# Editing an antibody Fv against a Clostridium botulinum glutaredoxin domain-containing protein

The target, a glutaredoxin domain-containing protein from Clostridium botulinum: MIKVIGKENCPKCYITKKRLTDNEINFQYIDFEKDLNEKEQNEYISIARKQGQMALPLLFKNNTLVKTEDIL

The starting Fv, numbered sequentially along each chain: VH: DVHLQESGPGLVKPSQSLSLTCYVTGYSIKKKFFWTWIRQFPGNKLEWMGYIFSLEDIEYNPSLKNRISITRDTSKNQFFLKLNSVTAEDTASYYCAADKNFFGDNESYWGQGTTLTVSS VL: QIVLTQSPAIMSASPGEKVTLTCSASSTINEDFLYWYQQKPGSSPKLWIYSASNLASGVPARFSGSGSGTSYSLTISSLEAEDGASYFCHQAYRRPQTFGGGTKLEIK

Predicted structure:
């Protein structure tokens, strides 16, 4: 289960979706601003902060934060 | 534009607690900022004291562990610092700040600071 | 507890000179969490450079930041009188967040 958290006007988010699609990897895309409530947004910010990754997109494999390279 | 202003007693006796209020205007304190306290000692050294981001994400400098509490009151649009068992070494200028550095946003707003003296 | 060392503590330079301020970390920092602040006497610190190399809003183009790992710098390409201030580096990568001791830049 691959989950990608991104937003609009995010070139890295677009590039990441394209790389996953081109490699035929199924994923769920979630828009941080449009698809998440306040509590969920806070939880993702806190997770990102603790992992030292404060840029979108965030990628999760089985609920574990990963890098794009770990999936490809 | 977010605006922050500190308010406190100015003078506290050793062994007592200091309590500071940060008044926030122009933004709701529910906005996603790290609501932070920083102090600056005589000699200009800066020390990060801690922040409150959410009820589940409050962090303190370990050097202040067990003496420090940072809380907020969303109905008043304020957040607070309490520092227990103060000594002369706690004499400093105290700043509140709103810090945002995540997901492409990079902002830092500071109050003007308030001087607190601990004197016997 | 990442110690940030800024040297020298005091630097003097003339208008028009190129000035480089340094910040050395005791261990590796993710540069996204390395900041610079400018503080003038009687005022609070102001965010000047974020994520090691990006200018905060309103910061003149003569300023730049660079670095990675344990070594960071702030450069002023052509010093102006208004640049006299103390400059602090700050890391928010590891708890506790820390500041460097600052460099006071004095204009001759």
């Amino acid at each position: 289960m691959i989950k990608v958290i991104g937003k609009e006007n995010c070139p890295k988010c677009y590039i990441t979706k394209k790389r996953l699609t081109d490699n035929e990897i199924n994923f769920q895309y979630i828009d941080f601003e449009k698809d998440l409530n306040e509590k969920e947004q806070n939880e993702y910010i806190s997770i990102a902060r603790k992992q030292g990754q404060m840029a979108l997109p965030l990628l999760f494999k089985n609920n574990t934060l990963v890098k794009t390279e770990d999936i490809l | 534009d977010v605006h922050l202003q500190e308010s406190g007693p100015g003078l506290v006796k050793p062994s007592q607690s200091l309590s500071l209020t940060c008044y926030v205007t122009g933004y709701s304190i529910k906005k996603k900022f790290f609501w932070t306290w920083i102090r600056q000692f005589p000699g200009n050294k800066l020390e990060w004291m801690g922040y409150i981001f959410s009820l589940e994400d409050i962090e303190y400098n370990p050097s202040l562990k067990n003496r420090i509490s940072i809380t907020r009151d969303t109905s008043k649009n304020q957040f607070f610092l309490k520092l227990n068992s103060v000594t002369a070494e706690d004499t400093a200028s105290y700043y509140c700040a709103a810090d945002k550095n995540f997901f492409g946003d990079n902002e830092s707003y500071w109050g003007q600071g308030t001087t607190l003296t601990v004197s016997s | 507890q990442i110690v940030l060392t800024q040297s020298p503590a005091i630097m003097s330079a003339s208008p028009g000179e190129k000035v480089t301020l340094t910040c050395s970390a005791s261990s590796t920092i993710n540069e996204d969490f390395l900041y610079w602040y400018q503080q003038k006497p009687g005022s609070s610190p102001k965010l000047w450079i974020y994520s090691a190399s990006n200018l905060a809003s309103g910061v003149p183009a003569r300023f730049s930041g660079s670095g990675s790992g344990t070594s960071y710098s702030l450069t002023i390409s052509s010093l102006e009188a208004e640049d006299g201030a103390s400059y602090f580096c700050h890391q928010a990568y590891r708890r506790p967040q820390t500041f460097g001791g600052g460099t006071k830049l004095e204009i001759k």

Every structure and outcome here comes from computer prediction, not from an assay.

## Heavy-chain F to L at position 34, D to S at 57, F to G at 102 and F to L at 103

What follows from shrinking side chains in all three heavy-chain CDRs?

Result: The candidate ranks far lower than its parent, the starting design, and has no reliable pose. In the parent, heavy-chain F34 rests on target I45 and R49, D57 hydrogen-bonds to target S46, and F102 covers target I45 and M54. Heavy-chain F103 nestles among target F32, I45, A48, M54, A55, L56 and L58. Removing so much aromatic surface probably leaves this greasy patch poorly filled.

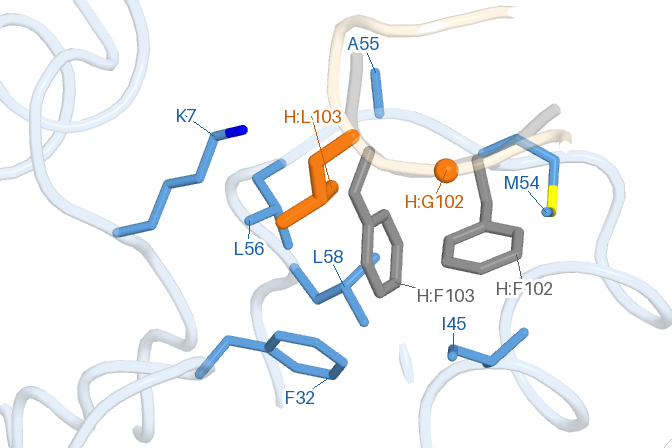
Heavy-chain F to L at 103 and F to G at 102, overlaid on the parent's pose near target I45, M54 and L56, with old side chains gray, new ones orange and the target blue. Dashes in these pictures mark polar contacts in a single prediction; the description keeps to bonds found in a majority of the models.

## Heavy-chain F to R at position 34, N to D at 101 and F to E at 102; light-chain Q to N at 97

How do new charges in CDR-H1 and CDR-H3 fare alongside a shorter CDR-L3 amide?

Result: Predicted affinity is far lower, and the model cannot place the Fv with confidence. The parent's heavy-chain N101 and light-chain Q97 only graze target M54 and R49, respectively. The likelier cost is replacing heavy-chain F34 and F102, since charges are hard to bury against target I45.

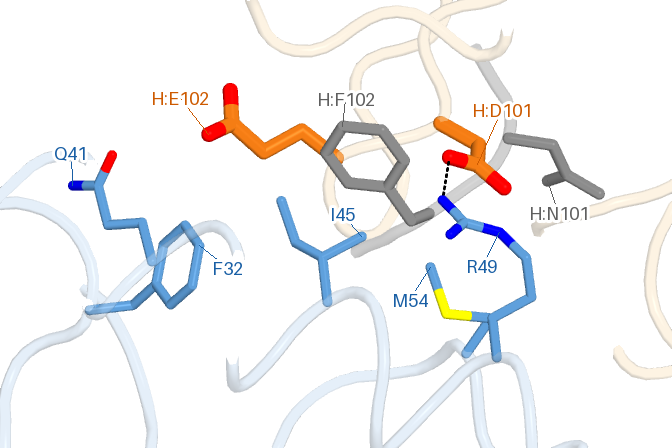
Heavy-chain F to E at 102 and N to D at 101, near target I45 and M54.

## Heavy-chain F to W at positions 53 and 102; light-chain A to D at 92

What do larger rings in CDR-H2 and CDR-H3 do, together with an acid in CDR-L3?

Result: The candidate scores far below the parent. Heavy-chain W53 keeps target N42 and I45 and adds S46, while W102 keeps the old ring's partners. Light-chain 92 trades a backbone hydrogen bond to target R49 for a salt bridge, but light-chain R95 now lies near that same arginine. Repulsion or crowding may contribute, though the contacts do not clearly explain so large a drop.

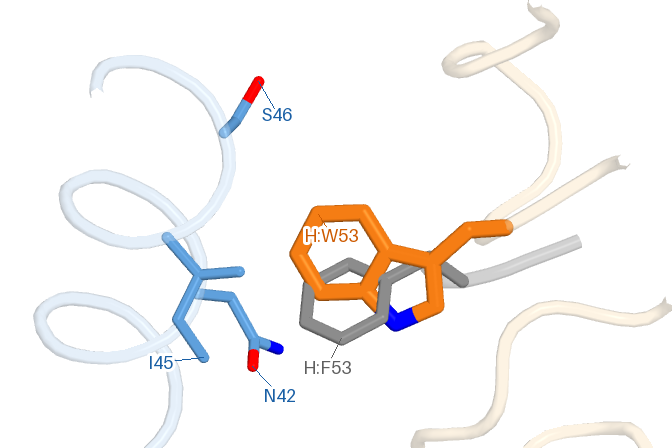
Heavy-chain F to W at 53, beside target N42, I45 and S46.

## Heavy-chain F to M at position 53 and S to N at 54; light-chain F to I at 33

What happens with aliphatic replacements in CDR-H2 and CDR-L1, plus a new amide?

Result: These edits are predicted to weaken binding. Heavy-chain N54 turns a slight touch on target N42 into a hydrogen bond, but M53 loses N42 and keeps only I45. Light-chain I33 holds target M54 and releases G52. Elsewhere, heavy-chain F34 leaves target R49 and D57 loses its bond to target S46. The gains, including a salt bridge from heavy-chain E59 to target R49, apparently do not compensate.

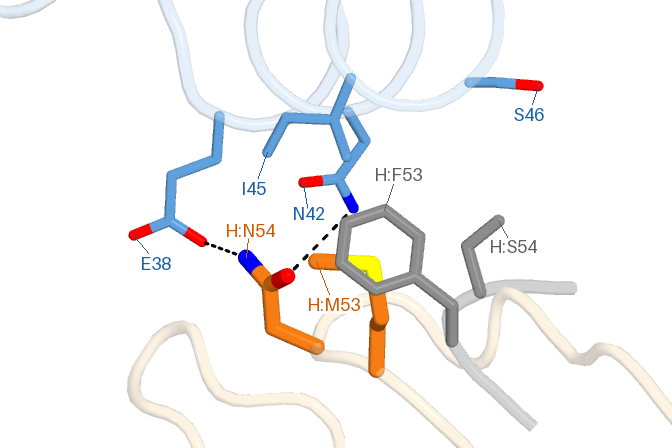
Heavy-chain F to M at 53 and S to N at 54, near target N42 and I45.

## Heavy-chain F to L at position 53, D to E at 57 and G to N at 104; light-chain A to V at 92

How does the Fv respond to a leucine and longer acid in CDR-H2, with added bulk in both CDR3 loops?

Result: The set is predicted to be severely damaging, and no dependable pose emerges. It removes the heavy-chain ring lying on target N42 and I45 and lengthens the acid bonded to target S46. It also enlarges heavy-chain G104 and light-chain A92, beside target M54 and R49 respectively. Any of these could spoil the fit.

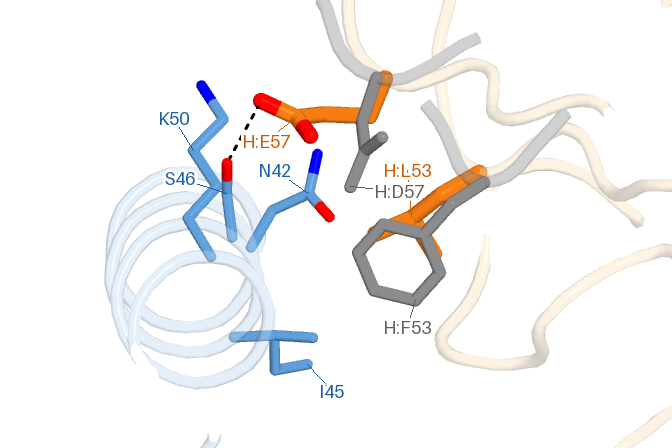
Heavy-chain F to L at 53 and D to E at 57, near target N42, I45, S46 and K50.

## Heavy-chain S to P at position 54 and N to I at 101; light-chain N to R at 30 and F to L at 33

What comes of reworking CDR-L1 while making CDR-H2 and CDR-H3 less polar?

Result: The candidate ranks about level, so the parent stays. Heavy-chain P54 settles against target N42, while I101 gives up a faint contact with target M54. Light-chain R30 loses the asparagine's hydrogen bond to the target G52 backbone, and L33 retains only target M54. Heavy-chain K32 loses target Q41 and N42, but Y51 gains target R49 and D57 pairs with target K50. Gains and losses seem to cancel.

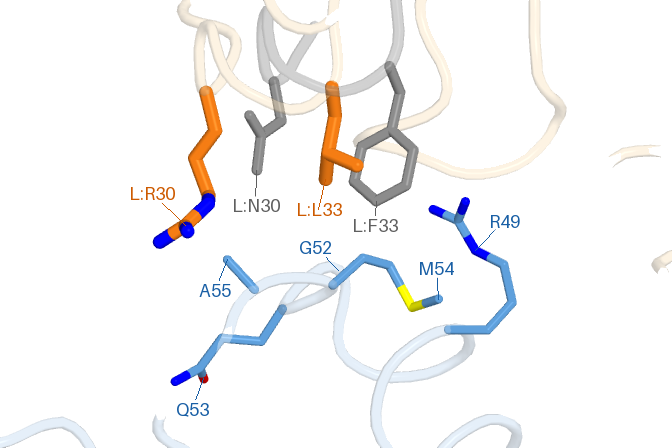
Light-chain F to L at 33 and N to R at 30, near target G52, Q53 and M54.

## Heavy-chain F to L at position 53 and F to M at 103

Can flexible hydrophobic side chains stand in for rings in CDR-H2 and CDR-H3?

Result: Predicted affinity falls steeply, and the pose is uncertain. Besides filling the hydrophobic patch, the parent's heavy-chain F103 uses its backbone to hydrogen-bond with target K7 and M54. A rigid ring may hold that backbone in place better than methionine can, although losing heavy-chain F53 from target I45 could matter too.

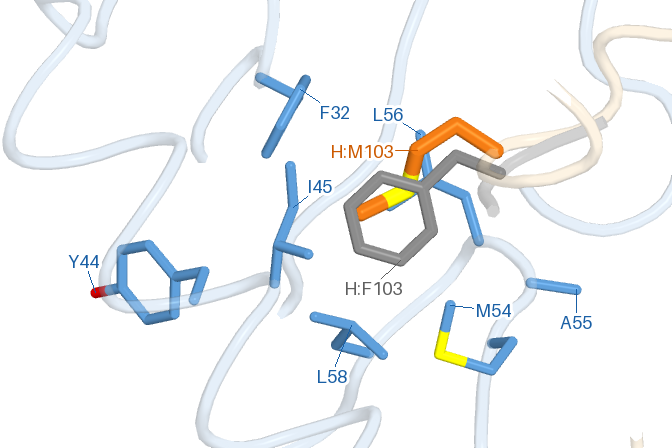
Heavy-chain F to M at 103, among target F32, I45, M54, L56 and L58.

## Heavy-chain K to Q at position 32, S to T at 54 and F to Y at 102; light-chain R to F at 95

What is the effect of removing positive charges from CDR-H1 and CDR-L3 while slightly enlarging two other residues?

Result: The candidate ranks higher and becomes the parent. Heavy-chain Q32 gives up the lysine's salt bridge with target E38 but hydrogen-bonds to both Q41 and N42. Heavy-chain T54 sits more firmly on target N42, and Y102 still covers target I45 and M54. Light-chain F95 lies against target R49, where the arginine had no stable contact, and heavy-chain Y51 joins it. A ring plausibly suits this basic neighborhood better than a positive charge, but the edits share the credit.

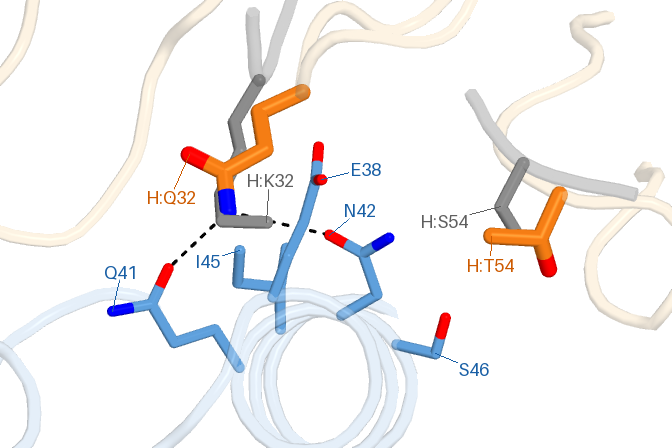
Heavy-chain K to Q at 32 and S to T at 54, near target E38, Q41 and N42.

## Heavy-chain D to I at position 99; light-chain Q to E at 97

What if CDR-H3 loses an acid and CDR-L3 gains one?

Result: The pair is predicted to strengthen binding, and both edits carry forward. Light-chain Q97 only brushed target R49, whereas the similarly shaped E97 packs against it and forms a salt bridge. Heavy-chain Y51 loses its contact with that arginine. Charge pairing is the likely benefit, though heavy-chain 99, which has no steady target contact before or after, might act indirectly.

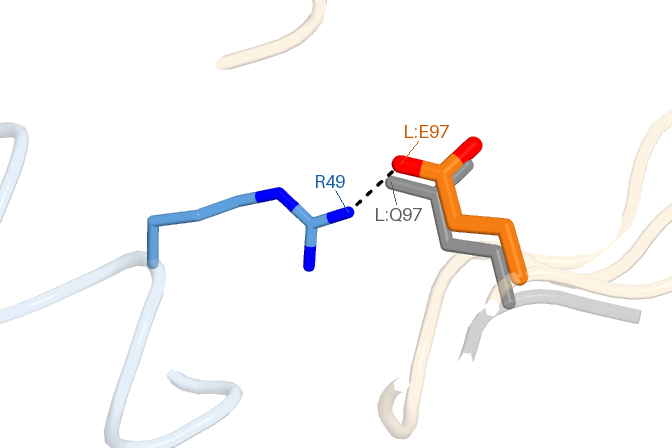
Light-chain Q to E at 97, beside target R49.

## Light-chain F to S at position 95 and E to T at 97

How do small hydroxyl side chains perform in CDR-L3?

Result: The candidate scores below the parent. Light-chain S95 loses the ring's packing on target R49 and K50, and T97 scarcely reaches R49. Heavy-chain E59 switches its salt bridge from target K50 to R49, while heavy-chain D57 loses target K50 and light-chain A92 loses its bond to target R49. Short side chains seem unable to organize this basic pair.

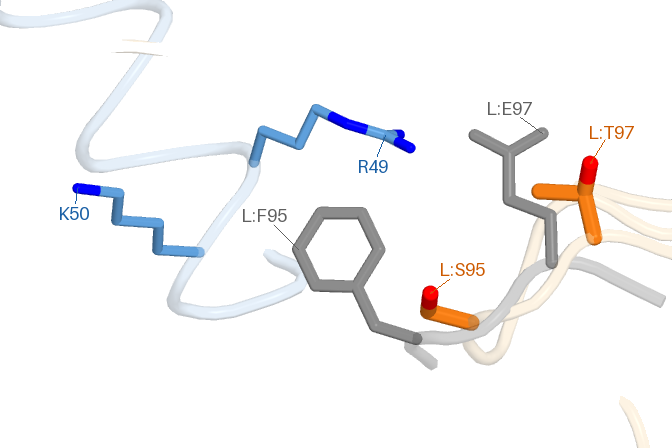
Light-chain F to S at 95 and E to T at 97, near target R49 and K50.

## Heavy-chain K to R at position 31; light-chain A to T at 92

Does it matter if CDR-H1 swaps one base for another and CDR-L3 gains a threonine?

Result: Both are predicted to be tolerated, with about the same rank, and neither is kept. Heavy-chain 31 makes no lasting target contact in either form. Light-chain T92 preserves the hydrogen bond to target R49, which uses the binder's backbone and so needs no alanine.

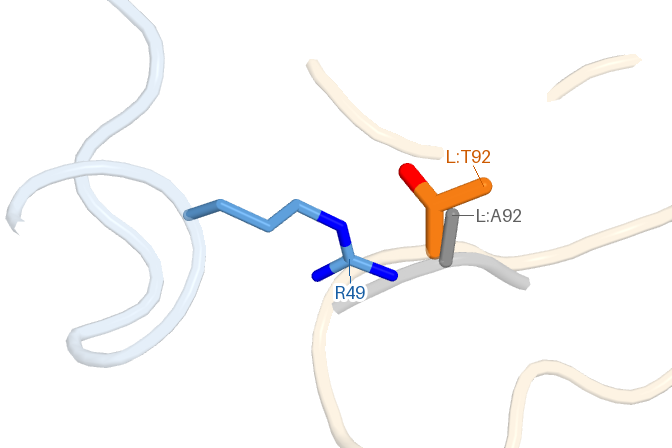
Light-chain A to T at 92, beside target R49.

## Heavy-chain L to E at position 55; light-chain F to N at 33 and Y to F at 93

What results from more polar residues in CDR-H2 and CDR-L1, with one hydroxyl fewer in CDR-L3?

Result: The combination is predicted to be advantageous and becomes the parent. Light-chain F93 packs against target G52, which the tyrosine only skimmed, and glycine's exposed backbone can suit a flat ring. Light-chain N33, however, largely gives up the old packing on target G52 and M54. Heavy-chain 55 stays without a steady target contact, so the contacts explain little of the gain.

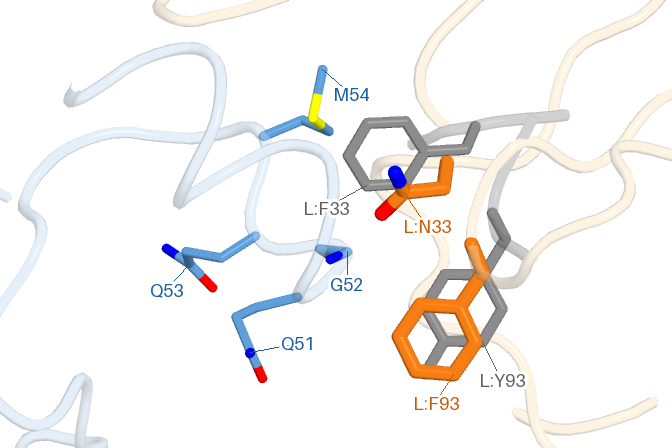
Light-chain F to N at 33 and Y to F at 93, near target G52 and M54.

## Heavy-chain Y to F at position 102; light-chain A to T at 92

What changes when CDR-H3 drops a hydroxyl and CDR-L3 adds one?

Result: Predicted affinity is essentially unchanged, and the parent stands. Heavy-chain F102 keeps target I45 but loses M54, while light-chain T92 maintains the backbone bond to target R49. Heavy-chain F34 slips off target I45, and light-chain F93 and R94 lose target G52 and Q51. The heavy-chain hydroxyl appears dispensable.

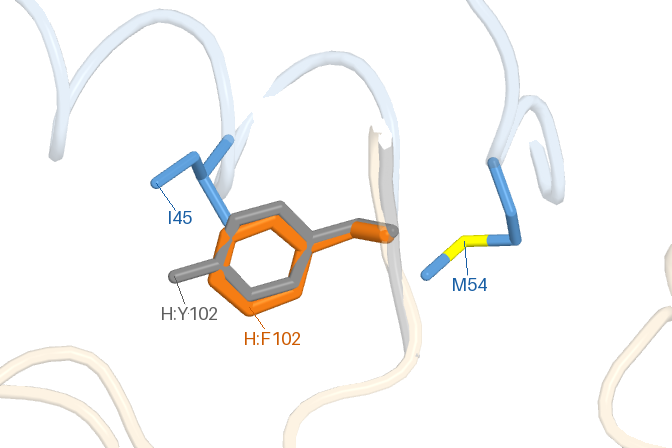
Heavy-chain Y to F at 102, beside target I45 and M54.

## Heavy-chain Y to F at position 102; light-chain A to T at 92 and F to Y at 93

And if those edits come with a tyrosine restored in CDR-L3?

Result: This candidate also scores about even and is not adopted. Heavy-chain F102 and light-chain T92 behave as before, and light-chain Y93 only lightly touches target Q51 and G52. Since only light-chain 93 separates this candidate from the previous one, its hydroxyl seems to matter little here.

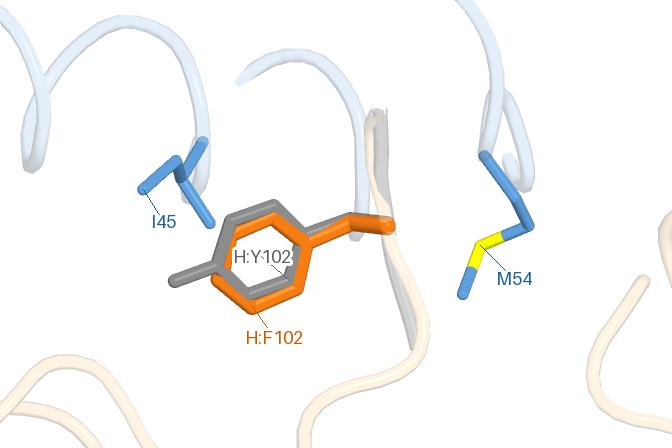
Heavy-chain Y to F at 102, shown with target I45 and M54.

## Heavy-chain Y to K at position 51, D to Y at 57, Y to M at 102 and G to S at 104

How does a more positive CDR-H2 fare with a methionine and serine in CDR-H3?

Result: The candidate ranks far lower, lacks a trustworthy pose and is dropped. In the parent, heavy-chain Y51 rests on target R49, and D57 engages target S46 and K50. Adding a lysine and removing that acid probably disfavors this basic surface. Heavy-chain 102 also loses its ring over target I45 and M54, and 104, near target K7, loses glycine's flexibility.

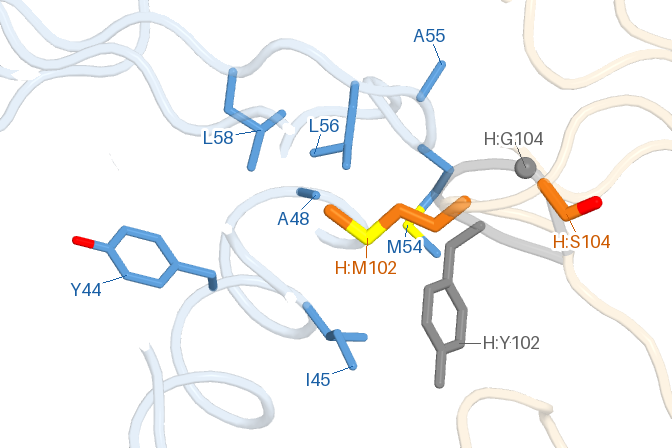
Heavy-chain Y to M at 102 and G to S at 104, near target I45, M54 and L56.

## The final design

The best design is the current parent, which ranks far higher than the start and has a confidently predicted interface. It carries heavy-chain Q32, T54, E55, I99 and Y102, with light-chain N33, F93, F95 and E97.

Its sequence: VH: DVHLQESGPGLVKPSQSLSLTCYVTGYSIKKQFFWTWIRQFPGNKLEWMGYIFTEEDIEYNPSLKNRISITRDTSKNQFFLKLNSVTAEDTASYYCAAIKNYFGDNESYWGQGTTLTVSS VL: QIVLTQSPAIMSASPGEKVTLTCSASSTINEDNLYWYQQKPGSSPKLWIYSASNLASGVPARFSGSGSGTSYSLTISSLEAEDGASYFCHQAFRFPETFGGGTKLEIK

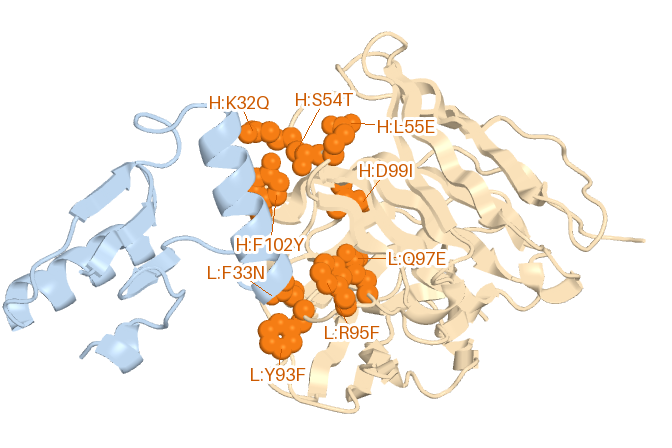
The final complex, with the target pale blue, the binder pale orange and side chains that differ from the start as orange spheres.

## What this target wants

The predictions favor aromatic cover around target I45 and M54: phenylalanine at heavy-chain 34, 53 and 103, and phenylalanine or tyrosine at 102. Heavy-chain F103 reaches most widely, packing as far as target L56 and L58 and making backbone hydrogen bonds.

Around target R49 and K50, they favor rings at heavy-chain 51 and light-chain 95, with acids at heavy-chain 57 and 59 and light-chain 97. Alanine or threonine suits light-chain 92. By target Q41 and N42, the favored design uses glutamine at heavy-chain 32 and threonine at 54.

The predictions argue against replacing the central rings with aliphatic, charged or larger side chains, shortening light-chain 95 and 97, or placing positive charge near target R49. All these edits came in groups, so the pattern is firmer than the verdict on any single position.